# Side-chain changes in a nanobody modelled against a RES domain-containing protein

The starting design was a nanobody (VHH) that sat against its target, a RES domain-containing protein from Flavobacteriaceae, mainly through its third complementarity-determining region (CDR3). Every structure and outcome described here came from computation, and none from experiment.

Target sequence, possibly one domain of the protein: MNIYRIAKTKYINDLSGEGARLYGGRWNKKGTAVIYFSEHLSLCVLEMLTRLDYEDLSEGFMFLEAEIPSSLLSHLPNPEKVSLFWRNNPPISNTQEYSSNFLLEKNSLGFSIPSAVLPNERNIILNPFHKDFSSFKILQTGTLELDARIYN

Starting nanobody: EVQLVESGGGLVQPGGSLRLSCAASGFTFSDYWMSWVRQAPGKGLEWVADIDEDGSDSYYVDSVKGRFTISRDNAKKSLYLQMNSLRAEDTAVYYCARVVYIEMMNSPSDHRGQGTLVTVSS

Modelled complex:
Amino acid sequence: MNIYRIAKTKYINDLSGEGARLYGGRWNKKGTAVIYFSEHLSLCVLEMLTRLDYEDLSEGFMFLEAEIPSSLLSHLPNPEKVSLFWRNNPPISNTQEYSSNFLLEKNSLGFSIPSAVLPNERNIILNPFHKDFSSFKILQTGTLELDARIYN
Amino acid sequence: EVQLVESGGGLVQPGGSLRLSCAASGFTFSDYWMSWVRQAPGKGLEWVADIDEDGSDSYYVDSVKGRFTISRDNAKKSLYLQMNSLRAEDTAVYYCARVVYIEMMNSPSDHRGQGTLVTVSS
């Protein structure tokens, strides 16, 4: 399956999970390195637009398209079983702890989960230190060019 | 453009205190969580503290709880770190960072200043 990520030019090739390890995310605790992707590049853009100021959107961004065998991914159950508030901003500890414990206990390369921004679509969380991460294959990187009306 | 300028670092004895400051510009400061992160010699970045948009909630790494206090002044677009009871292991370059909860972006140094050096040495 194809998965997508956006980052600033200097970080687009950084697959260490350092940002998530340092700052945490909805589905990882601070201290746990993971990489977040989306099933669609447009979902990456939606996720970006919920958080960045207009000024940040004018800076240079790149996209990364990658391929991973979908058979290596786990499918997490309904996020509401973890917490009814799983879509809260900022993220809550329940989803962060559930995902971090899942990665350790299942010894999984990664998993797919509904997006808190658009729950009809899925985000993918990968463990970059998993043995099966060698199956992660970059297909391309490129400049993210959005229609100017998005910045207005 | 986003700019963050750290200051207030220096040489201090163990048990001493320092107050770090960060001047922010180029974004709506009051809309963002802010963070202090540090890098000790020969080590990776370590998260130290977060503060929410209005300063009502703050969070700390366990090693600094009770010793460090993060605060902000939104009118002055400034972030602060009061460091008390300093230890040798607190020696690091300290960075002010704008916290962005965008999991699709792996940017540990995104909108981070140049840093200010704190050296704790007898």

Residues are numbered sequentially along each chain, without an antibody numbering scheme.

In CDR3, Ile102 lay against target Met48, Arg51 and Leu52, Met104 occupied a pocket that included target Tyr36, Phe37 and Cys44, and Met105 met target Phe61. Nanobody Asp50, Arg98 and Asp110 formed salt bridges with target Lys30, Asp56 and Lys8, respectively, while framework residues covered target Leu22. Each mutant was built from and compared with the reference, the best design up to that point.

## 1. p.Tyr101Phe + p.Asn106Asp

This pair of CDR3 changes ranked better than the start and became the reference. Phe101 kept the main-chain hydrogen bond to target Arg51 and added contacts with target Gly25 and Pro91. Where Asn106 had only grazed the surface, Asp106 hydrogen-bonded to the backbone of target Ala20. Nearby, nanobody Glu103 gained a salt bridge to target Arg26. Either change could have supplied the benefit.

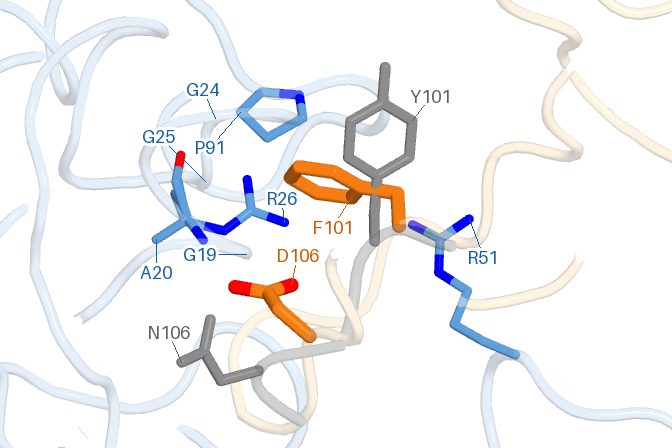
The changes p.Tyr101Phe + p.Asn106Asp, with old side chains gray, new ones orange, and target residues including Ala20, Gly25, Arg51 and Pro91 blue. Dashes in these pictures mark polar contacts in a single prediction; the text follows the consensus of the predictions, so the two can differ.

## 2. p.Ser109Ile

The modelled interaction got weaker with p.Ser109Ile, and serine was retained. In CDR3, Ser109 had scarcely reached target Tyr11, whereas isoleucine rested against target Leu22 and Tyr23. Nanobody Asp106 also gained a salt bridge to target Arg5. These apparently favorable contacts did not explain the loss.

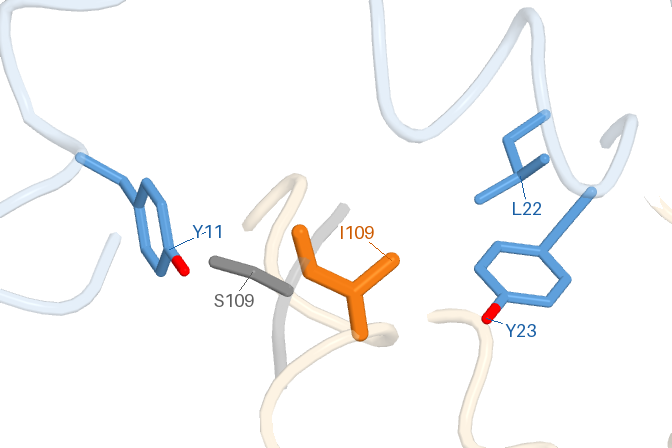
The change p.Ser109Ile beside target Tyr11, Leu22 and Tyr23.

## 3. p.Phe101Tyr + p.Ile102Leu + p.Asp110Gly

This CDR3 mutant came out behind in the prediction and was set aside. It could not be placed reliably on the target, so its contacts were unknown. In the reference, Ile102 had touched target Arg51 and Leu52, and Asp110 had paired with target Lys8. Altered branching at 102 or glycine's flexibility at 110 may have unsettled the loop.

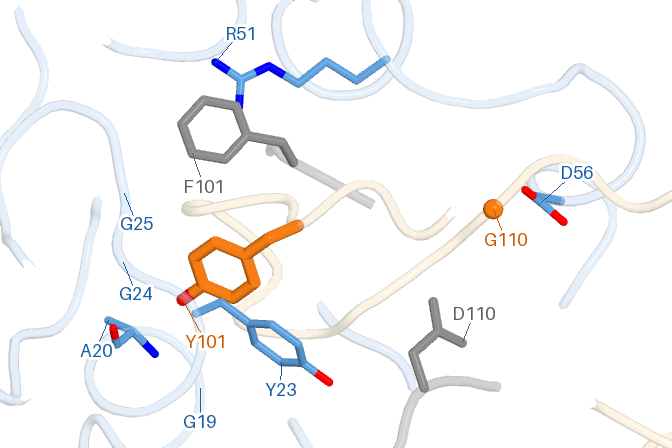
The changes p.Phe101Tyr + p.Asp110Gly with target Tyr23, Gly25, Arg51 and Asp56.

## 4. p.Glu103Pro + p.Met104Leu

These two CDR3 changes left the ranking about level, and the reference stood. Pro103 kept contact with target Tyr36 but gave up the salt bridge to target Arg26, while removing a negative charge near target Glu47. The shorter Leu104 still met target Tyr36, Phe37 and Glu47, but no longer Ser38 or Asn123. Reduced repulsion and a new salt bridge from nanobody Asp106 to target Arg5 may have offset the losses.

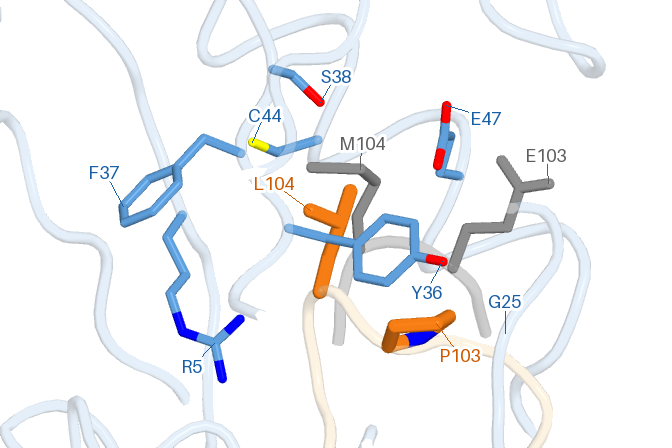
The changes p.Glu103Pro + p.Met104Leu near target Tyr36, Phe37, Ser38 and Glu47.

## 5. p.Val100Arg + p.Phe101Tyr + p.Asp110Phe

Together, these CDR3 changes were predicted to stabilize the complex, and all were carried forward. Val100 had only brushed target Leu52; Arg100 lay along target Arg51 and hydrogen-bonded to its backbone. Tyr101 covered target Gly19, Ala20, Tyr23, Gly24 and Gly25, with a hydrogen bond to the Ala20 backbone. Glycines leave the main chain exposed, offering a surface that suits a flat ring. Phe110 lost the salt bridge to target Lys8 and made little contact of its own.

The whole nanobody also shifted. Its Trp33 moved from target Pro90 to Leu22 and Tyr23, and its framework Leu45 lost its hold on the target. With so much rearranged, this comparison could not credit any single change.

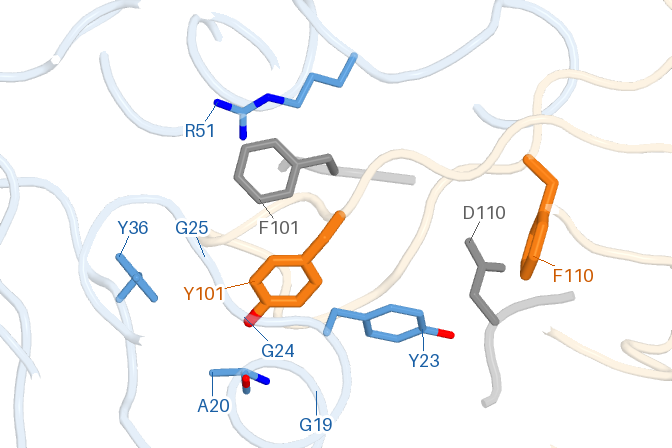
The changes p.Phe101Tyr + p.Asp110Phe with target Gly19, Ala20, Tyr23, Gly25 and Arg51.

## 6. p.Trp33Met + p.Ser109Leu

The double mutant ranked far worse and was dropped, yielding no dependable binding geometry. In the reference, Trp33 of CDR1 had contacted target Leu22, Tyr23 and Lys30, while Ser109 had hydrogen-bonded to the backbone of target Arg51. Methionine lacks the broad ring and leucine the small polar side chain, so either loss could have mattered.

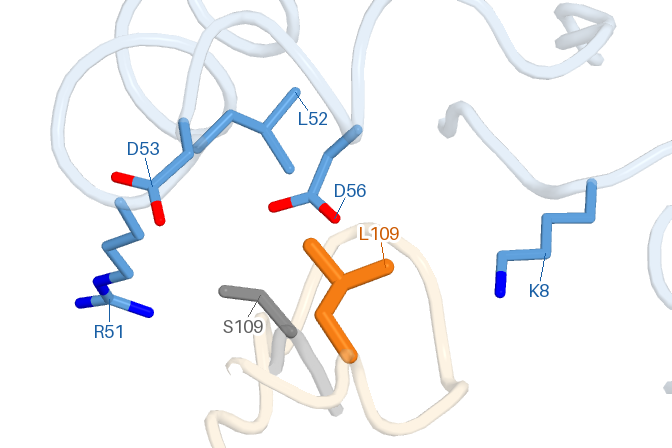
The change p.Ser109Leu near target Arg51, Leu52 and Asp53.

## 7. p.Tyr32Trp + p.Asp52Glu + p.Glu103Gln

With one change in each CDR, the modelled interaction got much weaker, and none was kept. The mutant's placement was uncertain. Nanobody Tyr32 had been peripheral, but Asp52 and Glu103 had formed salt bridges with target Lys30 and Arg51, respectively. Enlarging the ring, lengthening one acid or neutralizing the other could each have disturbed the fit.

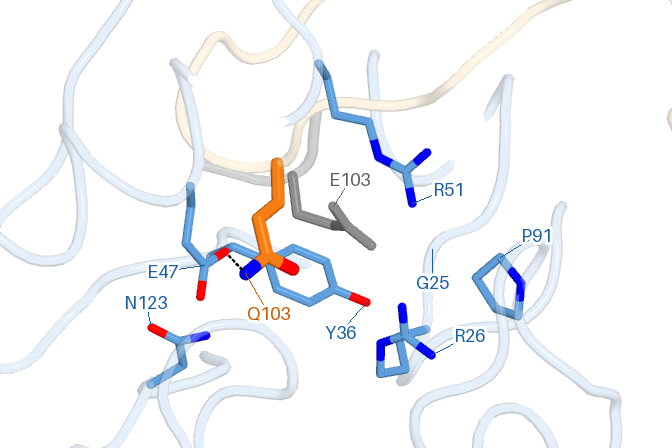
The change p.Glu103Gln among target Arg26, Tyr36, Glu47 and Arg51.

## 8. p.Arg100Trp

The change p.Arg100Trp was predicted to destabilize the complex and was not adopted. Tryptophan still leaned on target Arg51 but lacked arginine's hydrogen bond to that residue's backbone. A lost bond need not be the cause, however: the bulky, rigid ring may simply have fitted this CDR3 position poorly.

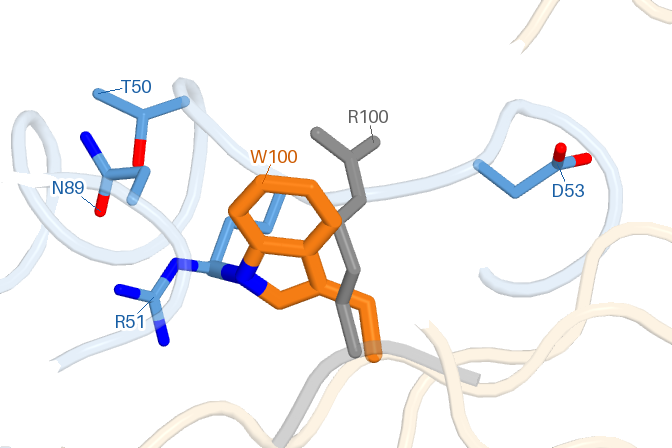
The change p.Arg100Trp beside target Thr50, Arg51, Asp53 and Asn89.

## 9. p.Asp106Thr

On its own, p.Asp106Thr put the mutant far behind in the prediction, so aspartate stayed. No trustworthy arrangement emerged. Asp106 had nestled against target Gly17 and Gly19 and hydrogen-bonded to the backbone of Gly19 and Ala20. A carboxylate is well suited to accepting bonds from backbone NH groups at the start of a helix, a role that neutral, branched threonine probably could not fill.

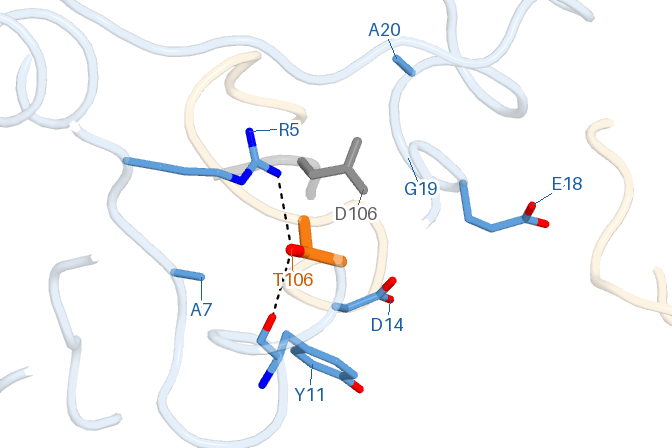
The change p.Asp106Thr near target Arg5, Glu18, Gly19 and Ala20.

## 10. p.Asp50Ser + p.Ile102Leu + p.Pro108Ser

This combination ranked far worse and was discarded, its position on the target unresolved. Asp50 of CDR2 had hydrogen-bonded to target Tyr23, against which Pro108 of CDR3 also rested, and Ile102 had met target Arg51 and Leu52. The serines may have loosened the grip on Tyr23. However, p.Ile102Leu had also appeared in mutant 3 and remained another possible cause.

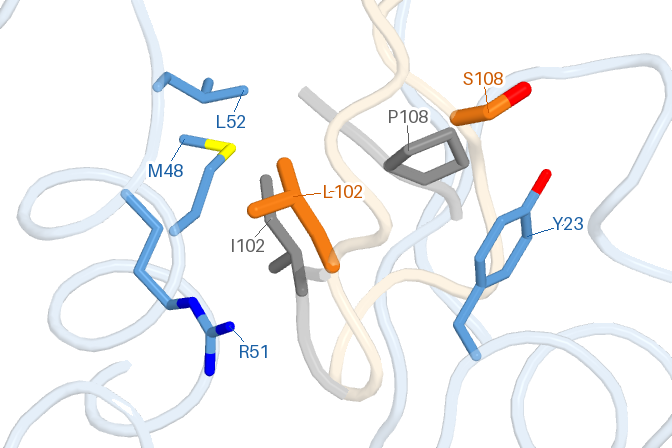
The changes p.Ile102Leu + p.Pro108Ser with target Tyr23, Met48, Arg51 and Leu52.

## 11. p.Met104Leu + p.Ser109Ile

A large destabilization was predicted for this pair, which gave no reliable model and was not kept. Met104 had filled the pocket at target Tyr36, Phe37 and Cys44, while Ser109 had bonded to the target Arg51 backbone. Before the nanobody shifted, Leu104 had been tolerated alongside Pro103, whereas Ile109 alone had ranked worse. That pointed tentatively to position 109.

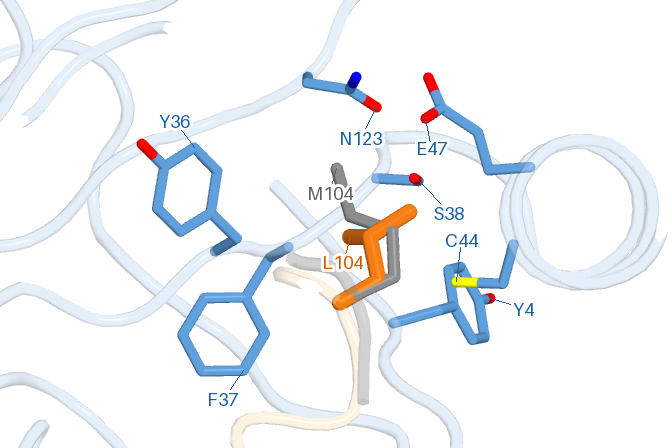
The change p.Met104Leu among target Tyr36, Phe37, Cys44, Glu47 and Asn123.

## 12. p.Met105Tyr + p.Ser109Lys

The modelled interaction became much weaker with these changes, leaving the reference in place. No convincing complex was obtained. Flexible Met105 had fitted among target Ile6, Met48 and Phe61, a hydrophobic site that might not accept tyrosine's rigid ring and hydroxyl. Lysine at 109 also put a long, charged chain where serine had sat against target Leu52. The effects could not be separated.

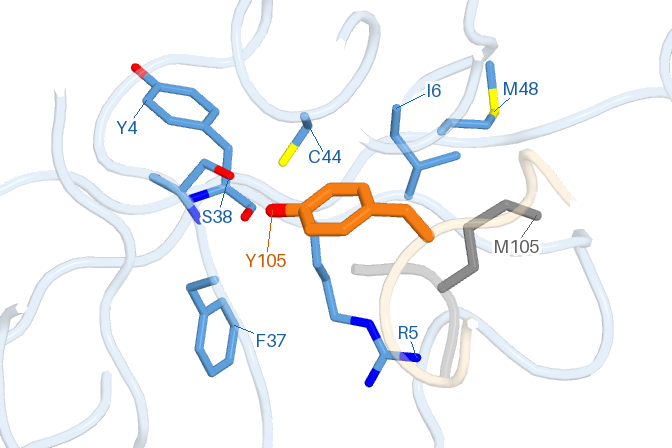
The change p.Met105Tyr, laid onto the earlier design's pose, near target Ile6, Phe37, Cys44 and Met48.

## 13. p.Tyr101Phe

The p.Tyr101Phe mutant came out ahead in the prediction and became the reference. Phe101 covered the same glycine-rich patch as tyrosine. The hydrogen bond to target Ala20 disappeared, but a main-chain bond to target Arg51 formed, and nanobody Asp106 gained one to the backbone of target Glu18. Removing the hydroxyl may have let the loop settle more closely.

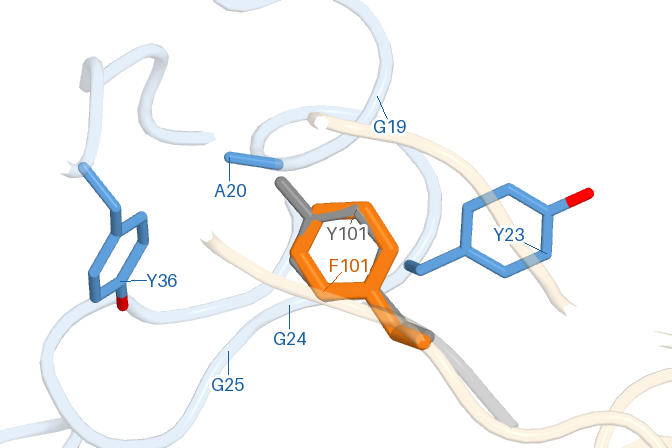
The change p.Tyr101Phe against target Gly19, Ala20, Tyr23, Gly24 and Gly25.

## 14. p.Phe101Tyr + p.Met105Leu

This mutant ranked far worse and was rejected; its orientation could not be established. It differed from mutant 5 only by p.Met105Leu, which implicated leucine beyond the cost of restoring tyrosine. A shorter, branched side chain probably could not reproduce methionine's fit among target Ile6, Met48 and Phe61.

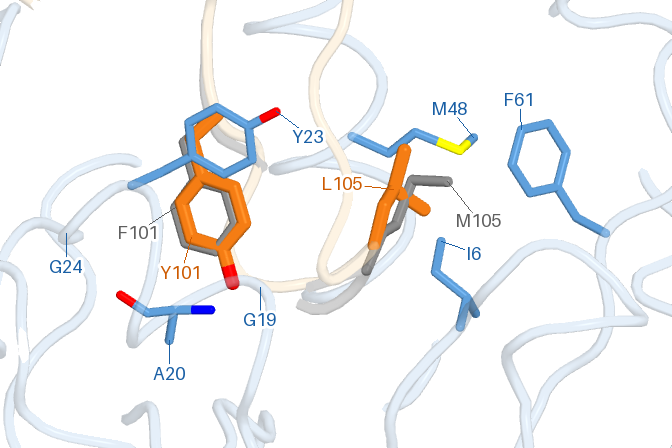
The changes p.Phe101Tyr + p.Met105Leu with target Ile6, Ala20, Tyr23, Met48 and Phe61.

## 15. p.Arg100Val

The prediction was essentially unchanged by p.Arg100Val, so the reference kept arginine. Valine still touched target Arg51 but lost the hydrogen bonds to the Thr50 and Arg51 backbone. Neighboring contacts rearranged, perhaps in compensation: nanobody Ser109 and His111 gained bonds to the backbone of target Asp53 and Arg51, respectively.

This mutant differed from mutant 1 only by p.Asp110Phe, yet matched a higher-ranked reference. Position 110 was therefore the likely source of the gain in mutant 5, although the sparse contacts of Phe110 did not explain why.

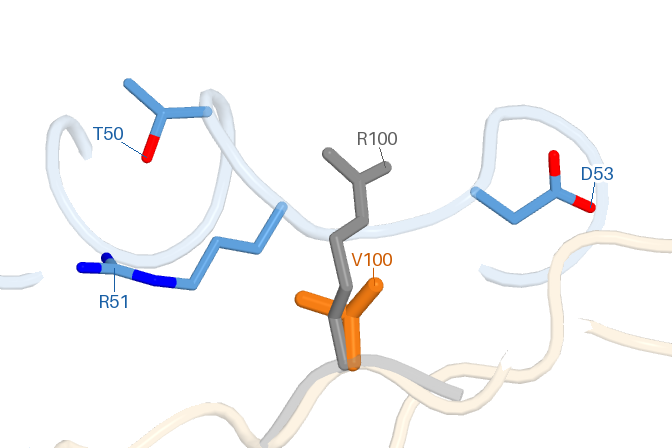
The change p.Arg100Val beside target Thr50, Arg51 and Asp53.

## The final design and what the target favors

Mutant 13 was the best overall, carrying p.Val100Arg + p.Tyr101Phe + p.Asn106Asp + p.Asp110Phe. It ranked far better than the start, and its interface was predicted with moderate confidence.

Final nanobody: EVQLVESGGGLVQPGGSLRLSCAASGFTFSDYWMSWVRQAPGKGLEWVADIDEDGSDSYYVDSVKGRFTISRDNAKKSLYLQMNSLRAEDTAVYYCARVRFIEMMDSPSFHRGQGTLVTVSS

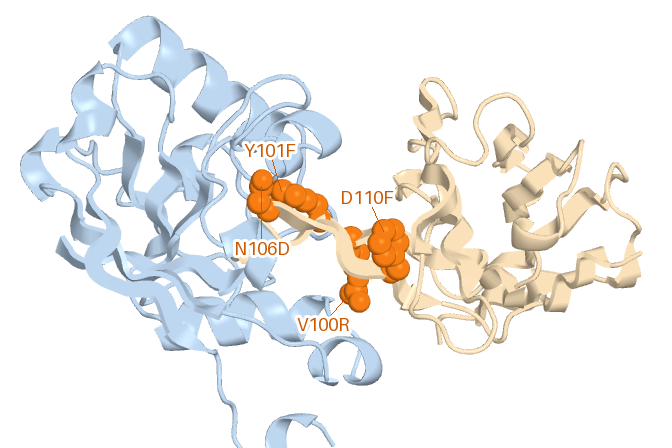
The whole final complex, with the target pale blue, the nanobody pale orange, and side chains that differ from the start as orange spheres.

The predictions favored an interface carried by CDR3. The clearest preferences were phenylalanine at 101 over the target's glycine-rich patch, methionine at 105 among target Ile6, Met48 and Phe61, and aspartate at 106 against the backbone of target Glu18 to Ala20. Position 100 accepted arginine or valine, and indirect evidence favored phenylalanine over aspartate at 110.

Less certainly, because the changes mostly came in groups, the predictions favored keeping hydrophobic Ile102 and Met104, acidic Glu103 and small, polar Ser109. The same held for nanobody Trp33, Asp50, Asp52 and Pro108 around target Leu22, Tyr23 and Lys30. They argued against tryptophan at 100, leucine at 105 and threonine at 106, and every mutant with leucine at 102 or a larger side chain at 109 came out behind.